User: The target is a hydrolase from Bacillota: MIIFDLDGTLLHSNDLWVEVDLEFLARHHCQVTKEYEERVTRATFPSAASYTREYYHLDLTPQEIMCEWEELAAHHYRDLVELKAGARELLEQYRSQGEALALFTACRPKLCQLALERHGLEPYFAHVVYAEELGLEKHDPRCFEALSHTLGVEPEGCTLLDDSPFNCATARAAGMHTIGVYDPCYASRWAEMPHSCHRFVHSLGELLEG

The starting design is a 64-residue minibinder: LIAGMRLFQDHMREKQALIRQINAVYEADDGMSQAGKGAEAARLEQTIKDAYQRQSDRLGRYPQ

The predicted pose of the binder on its target:
Amino acid sequence: MIIFDLDGTLLHSNDLWVEVDLEFLARHHCQVTKEYEERVTRATFPSAASYTREYYHLDLTPQEIMCEWEELAAHHYRDLVELKAGARELLEQYRSQGEALALFTACRPKLCQLALERHGLEPYFAHVVYAEELGLEKHDPRCFEALSHTLGVEPEGCTLLDDSPFNCATARAAGMHTIGVYDPCYASRWAEMPHSCHRFVHSLGELLEG
Amino acid sequence: LIAGMRLFQDHMREKQALIRQINAVYEADDGMSQAGKGAEAARLEQTIKDAYQRQSDRLGRYPQ
Repeated sequence: MIIFDLDGTLLHSNDLWVEVDLEFLARHHCQVTKEYEERVTRATFPSAASYTREYYHLDLTPQEIMCEWEELAAHHYRDLVELKAGARELLEQYRSQGEALALFTACRPKLCQLALERHGLEPYFAHVVYAEELGLEKHDPRCFEALSHTLGVEPEGCTLLDDSPFNCATARAAGMHTIGVYDPCYASRWAEMPHSCHRFVHSLGELLEG
Repeated sequence: LIAGMRLFQDHMREKQALIRQINAVYEADDGMSQAGKGAEAARLEQTIKDAYQRQSDRLGRYPQ
């Protein structure tokens, strides 16, 4: 079974949440600061919302902030985010070879569906699995074992494509074959890919036959 | 903060153009190695980040 990550693997979307937050701050007459940006970059979504509320003294609940972020993100996935080079061609090649394809994403179900609809990708995936529905983050050691159980296959029968060296390391430790996909977001960590992955590529086009 | 919204909108336009350039770099049959294409993609990304930071810093210096 071939398992794809969405953001930064199939899509040029690793900056999406930073840009959504910049749009949010501009709409609320808040100026981004280095202190704020550094803190929210390391936070979970709920923690980032709570911190944003406190930092800017917003008259919104953390829930309301998260809802507005999701509405702004929906526009980005629906209308702005583009496929990475070779993404569609690789999905078509694997499908034509009779490979079973799955998507495994930390993206929210609604937002992922908008992205899949925009690019016509739904027909390629026999399974779409959301990390939030497993209740685990992708860097959690238990995550990829739980994923393989959900898919009904042993980890050793799975290949993961992911741009995060951390996700690749976690999947490899669970027994999956791993292919690291270059993204500019992880350029400073690219030297880590040989330790996290069985193979690594700069573009999905490198995996095409011919 | 209308100036802040214009900065954000300009960033998004430049990023969309950047993404098309990155895809074209990878799609080109020009003999460049994949590592070389990756380095060019990283330079393009950094250029946009640097431009945004410079304009954002300018807005912070001048009261709205």

Where does it sit?

Reply: Its two helices lie across a surface that includes the target's acidic D15 and E19, hydrophobic L22, and loops around H12, A85 and H202. All structures and outcomes here are computed predictions, not measurements.

User: Does the K15Q variant weaken or strengthen the binder's association with the target?

Reply: It is predicted to weaken it greatly. In the binder's first helix, K15 forms salt bridges with target D15 and E19. Glutamine lacks the charge for these, which may explain why the variant has no reliable placement.

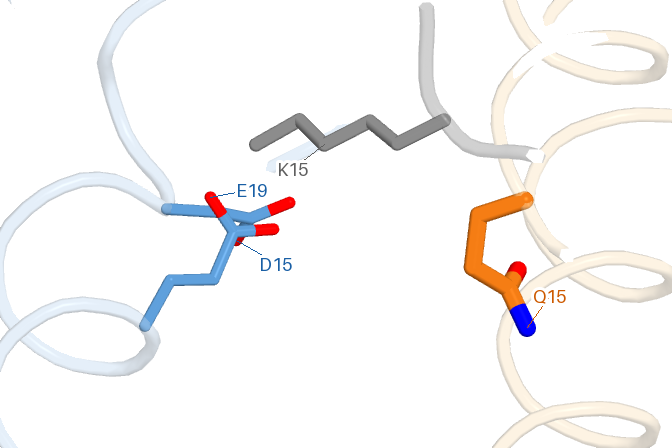
K15Q overlaid on the earlier pose, with the old side chain gray, the new one orange, and target D15 and E19 blue. Throughout, dashed lines are the polar contacts of just the one model drawn; the text goes by what most predictions agree on, which may be fewer bonds.

User: Is Y26R a help, a hindrance, or neither?

Reply: A major hindrance, as modelled. Y26, in the first helix, rests against target H202 and S203 and hydrogen-bonds to the H202 backbone. Flexible arginine probably cannot reproduce the ring's fit, and the binder's position becomes uncertain.

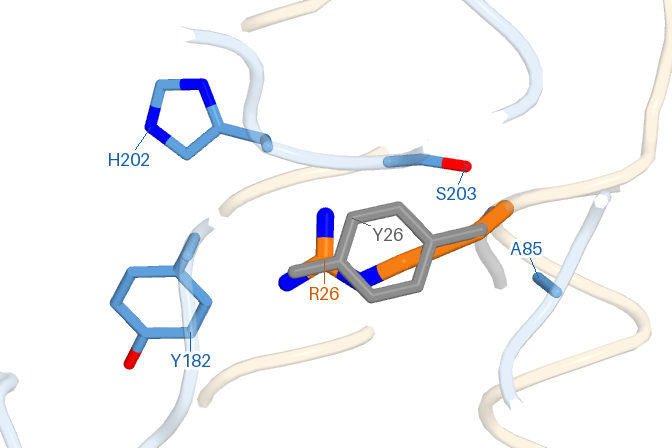
Y26R with target A85, Y182, H202 and S203.

User: What does Y26T+A42E do to the strength of the complex?

Reply: It sharply lowers the predicted strength, leaving no dependable pose. Threonine lacks tyrosine's reach, while A42E adds charge where the second helix grazes target Y182, P184 and A187. Either could be responsible.

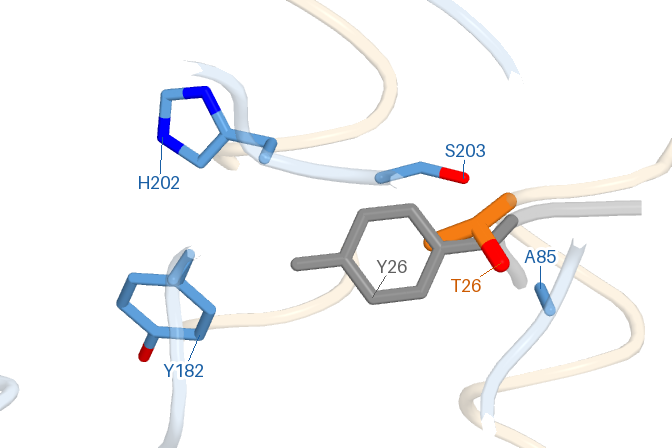
Y26T with target A85, Y182, H202 and S203.

User: Rate Y26E+E27D: helps, hurts, or neutral?

Reply: It hurts badly in the prediction, and the binder cannot be placed reliably. The ring goes, and neighbouring E27, which brushes target A85, is shortened. Losing tyrosine is the likelier cause, since all three Y26 variants fare poorly.

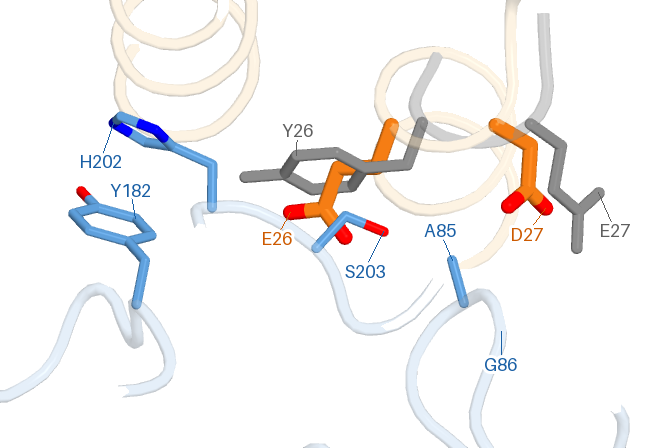
Y26E+E27D with target A85, G86, Y182, H202 and S203.

User: Does N23F weaken or strengthen the association?

Reply: It is expected to weaken it severely. N23, in the first helix, hydrogen-bonds to target H12 and the backbone of L83 and A85. Phenylalanine is bulkier and cannot make those bonds, plausibly why no trustworthy pose emerges. The starting design remains the parent sequence.

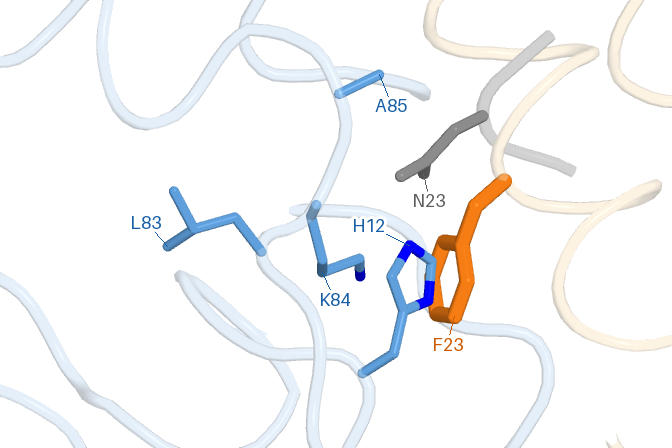
N23F overlaid on the earlier pose, with target H12, L83, K84 and A85.

User: What is your verdict on Y52R?

Reply: A predicted help, and it becomes the parent sequence. Tyrosine at this second-helix position leans on target L22. Arginine keeps that contact, reaches V18 and forms salt bridges with D15 and E19, so it appears to suit both the hydrophobic and acidic surfaces. Binder E45 also loses a like-charge encounter with target D15, though one appears between binder E27 and target E89.

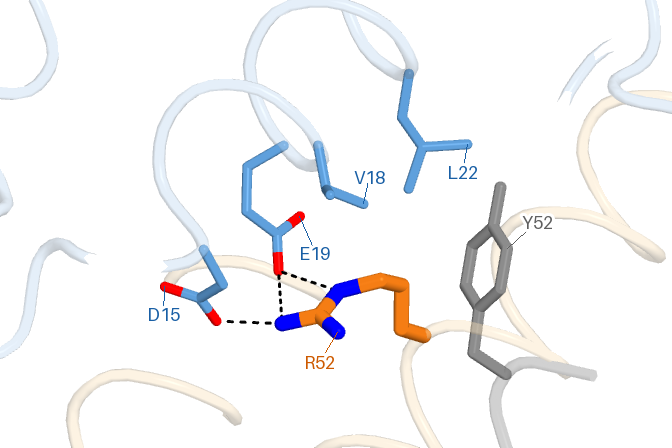
Y52R with target D15, V18, E19 and L22.

User: What does G38N do to the complex?

Reply: It strengthens the modelled complex and is carried forward. Glycine in the second helix only skims target H202, whereas asparagine lies against it and makes a hydrogen bond, the likely source of the gain.

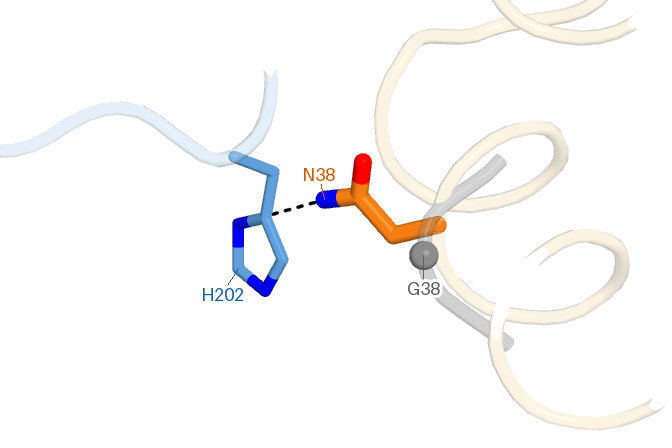
G38N with target H202.

User: How does R20K+R52E rate?

Reply: It hurts predicted binding greatly and is dropped. In the first helix, lysine preserves R20's salt bridge to target E82. E52, however, puts a negative charge beside target D15 and E19, where arginine paired with them. That reversal is the probable cause, though it is not tested alone.

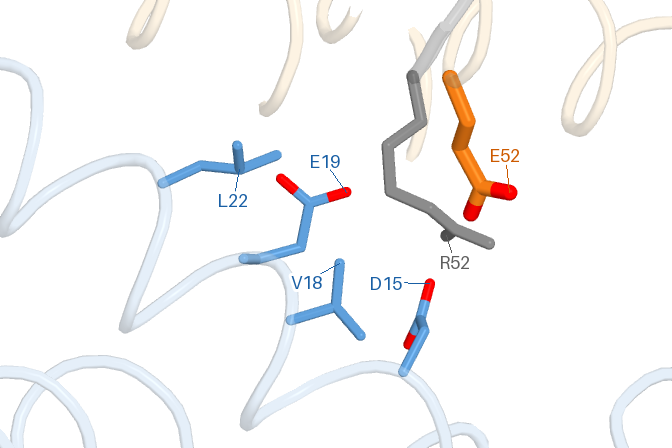
R52E with target D15, V18, E19 and L22.

User: Does Y62L weaken or strengthen the association?

Reply: Neither, by the prediction, so the parent sequence stays. In the binder's tail, tyrosine's contact with target Q31 gives way to a backbone hydrogen bond, and binder Q64 also meets Q31. These changes may offset each other.

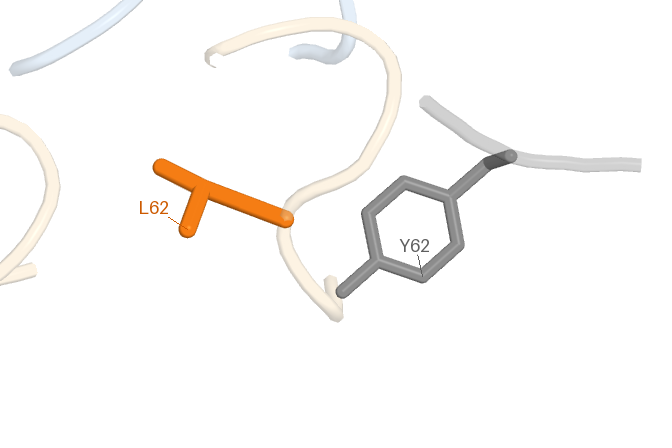
Y62L with the old binder overlaid on the new pose and no target residue near enough to draw.

User: Is R43E a help or a hindrance?

Reply: Neither, really, in the model, and it is not kept. Neither side chain at this second-helix position consistently touches the target, which probably makes the charge reversal tolerable despite some shifted contacts elsewhere.

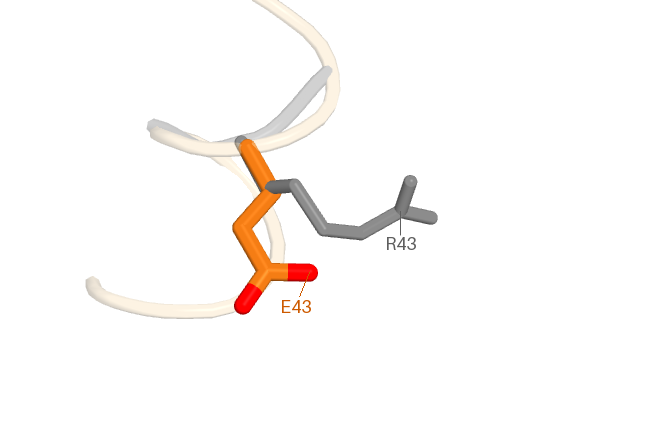
R43E, with no target residue near enough to draw.

User: What does Q34K+Y62H do to the strength of the complex?

Reply: It greatly reduces the computed strength and is discarded. In the parent sequence, Q34 in the second helix touches target E206, and Y62 touches target Q31. Lysine near glutamate sounds attractive, but the variant has no credible pose, and the contacts do not explain why.

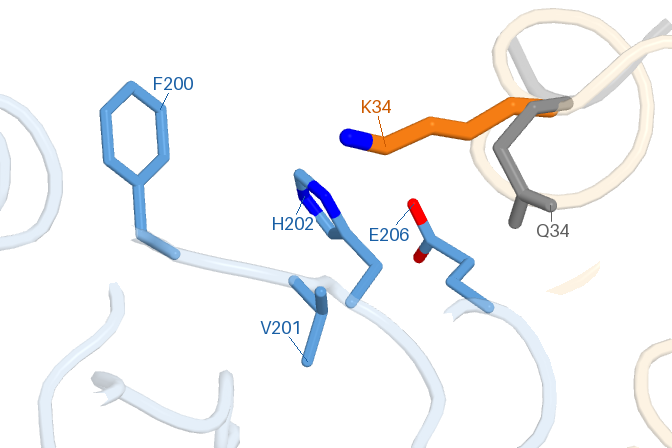
Q34K overlaid on the earlier pose, with target F200, V201, H202 and E206.

User: Rate S56I: helps, hurts, or neutral?

Reply: It helps predicted binding and joins the parent sequence. Serine, late in the second helix, hardly reaches target L22, V32 and E37. Isoleucine settles against L22 and V32, presumably covering these hydrophobic side chains better. The backbone of binder G60 also gains a hydrogen bond to target Q31.

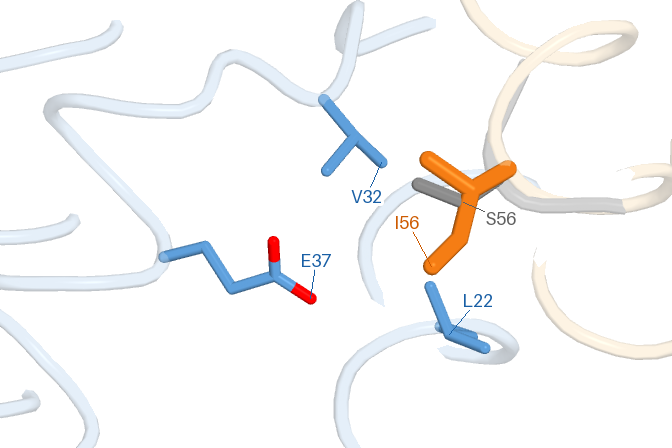
S56I with target L22, V32 and E37.

User: Does I19S+R20V weaken or strengthen the association?

Reply: It weakens the modelled association considerably and is not kept. In the first helix, serine still touches target H12 and E82, but offers less hydrophobic surface than isoleucine. Valine meets E82 without arginine's salt bridge, and binder K15 loses its bridge to target E19. The lost charge pairs may outweigh new contacts nearby, but the two mutations' effects cannot be separated.

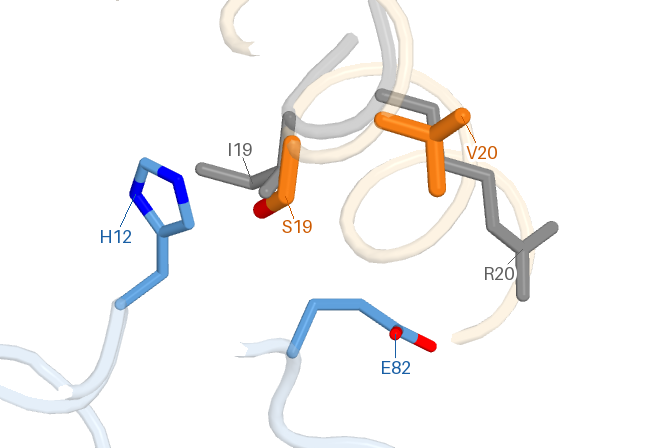
I19S+R20V with target H12 and E82.

User: What is your verdict on Q55F?

Reply: A help, as computed, and it is carried forward. Glutamine in the second helix has no lasting target contact, while phenylalanine reaches target L22. Covering that leucine seems to outweigh the packing lost between binder R52 and target D15, and between binder L59 and target V32.

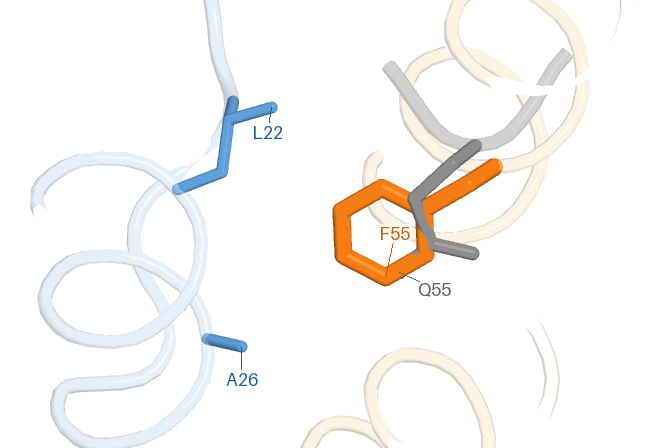
Q55F with target L22 and A26.

User: What does F8S do to the strength of the complex?

Reply: Nothing notable is predicted, so F8 stays. Its ring, in the first helix, lies against target E19, L22, E23 and H76, whereas serine merely grazes E23 and A26. New packing by binder K15, R52 and Q64 may compensate, though binder M5 also loses contacts. A well-packed residue is not necessarily essential.

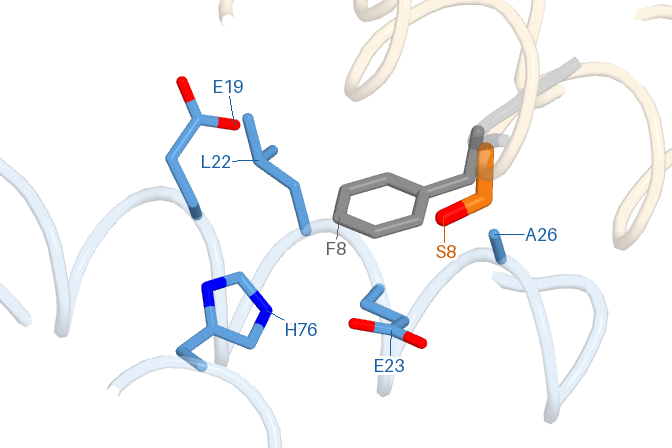
F8S with target E19, L22, E23, A26 and H76.

User: How does I2S+Y62L rate?

Reply: It helps in the prediction and becomes the parent sequence. Both positions lie in the binder's terminal loops. S2 brushes target H29 where isoleucine had no persistent contact, and position 62 has none before or after, so the contacts do not explain the gain. Y62L alone is neutral on an earlier parent sequence, which points toward I2S without proving it.

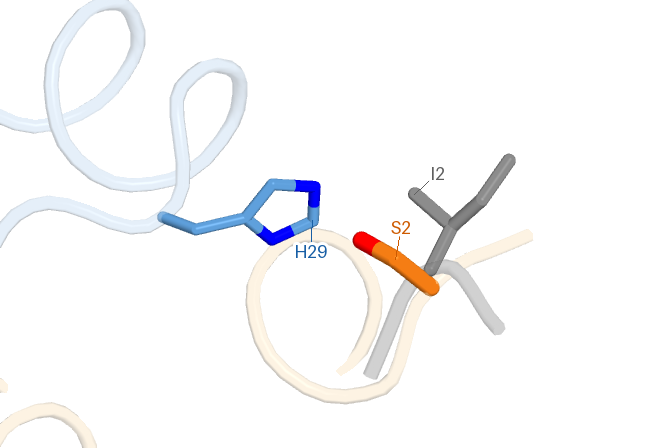
I2S with target H29.

User: Which variant ranks best overall?

Reply: The one carrying I2S+G38N+Y52R+Q55F+S56I+Y62L, which has a confidently predicted interface and ranks far above the start: LSAGMRLFQDHMREKQALIRQINAVYEADDGMSQAGKNAEAARLEQTIKDARQRFIDRLGRLPQ

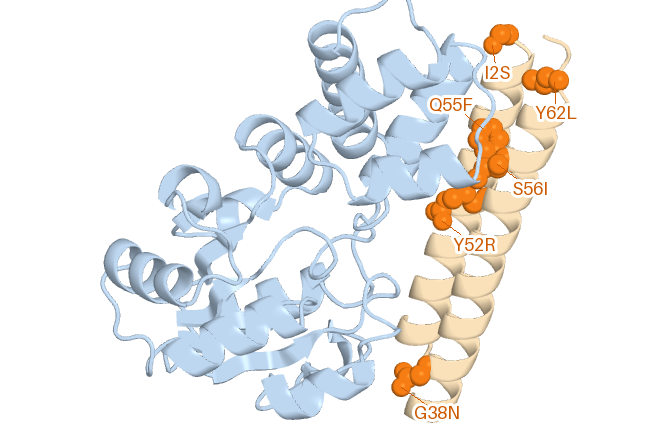
The whole final complex, with the target pale blue, the binder pale orange, and side chains that differ from the start as orange spheres.

User: What does this target want from a binder?

Reply: The predictions favor positive side chains at binder positions 15 and 52, facing target D15 and E19, and hydrophobic ones at 55 and 56, covering the patch around target L22 and V32. They favor asparagine at 23 for hydrogen bonds to target H12 and the L83 and A85 backbone, with tyrosine at 26 and asparagine at 38 against target H202. Binder I19 and R20 are best kept together beside target E82, while positions 8, 43 and 62 each tolerate a substitution.

They argue against removing the positive charge at 15, placing an acid at 52, putting a bulky nonpolar ring at 23, or giving up the tyrosine at 26.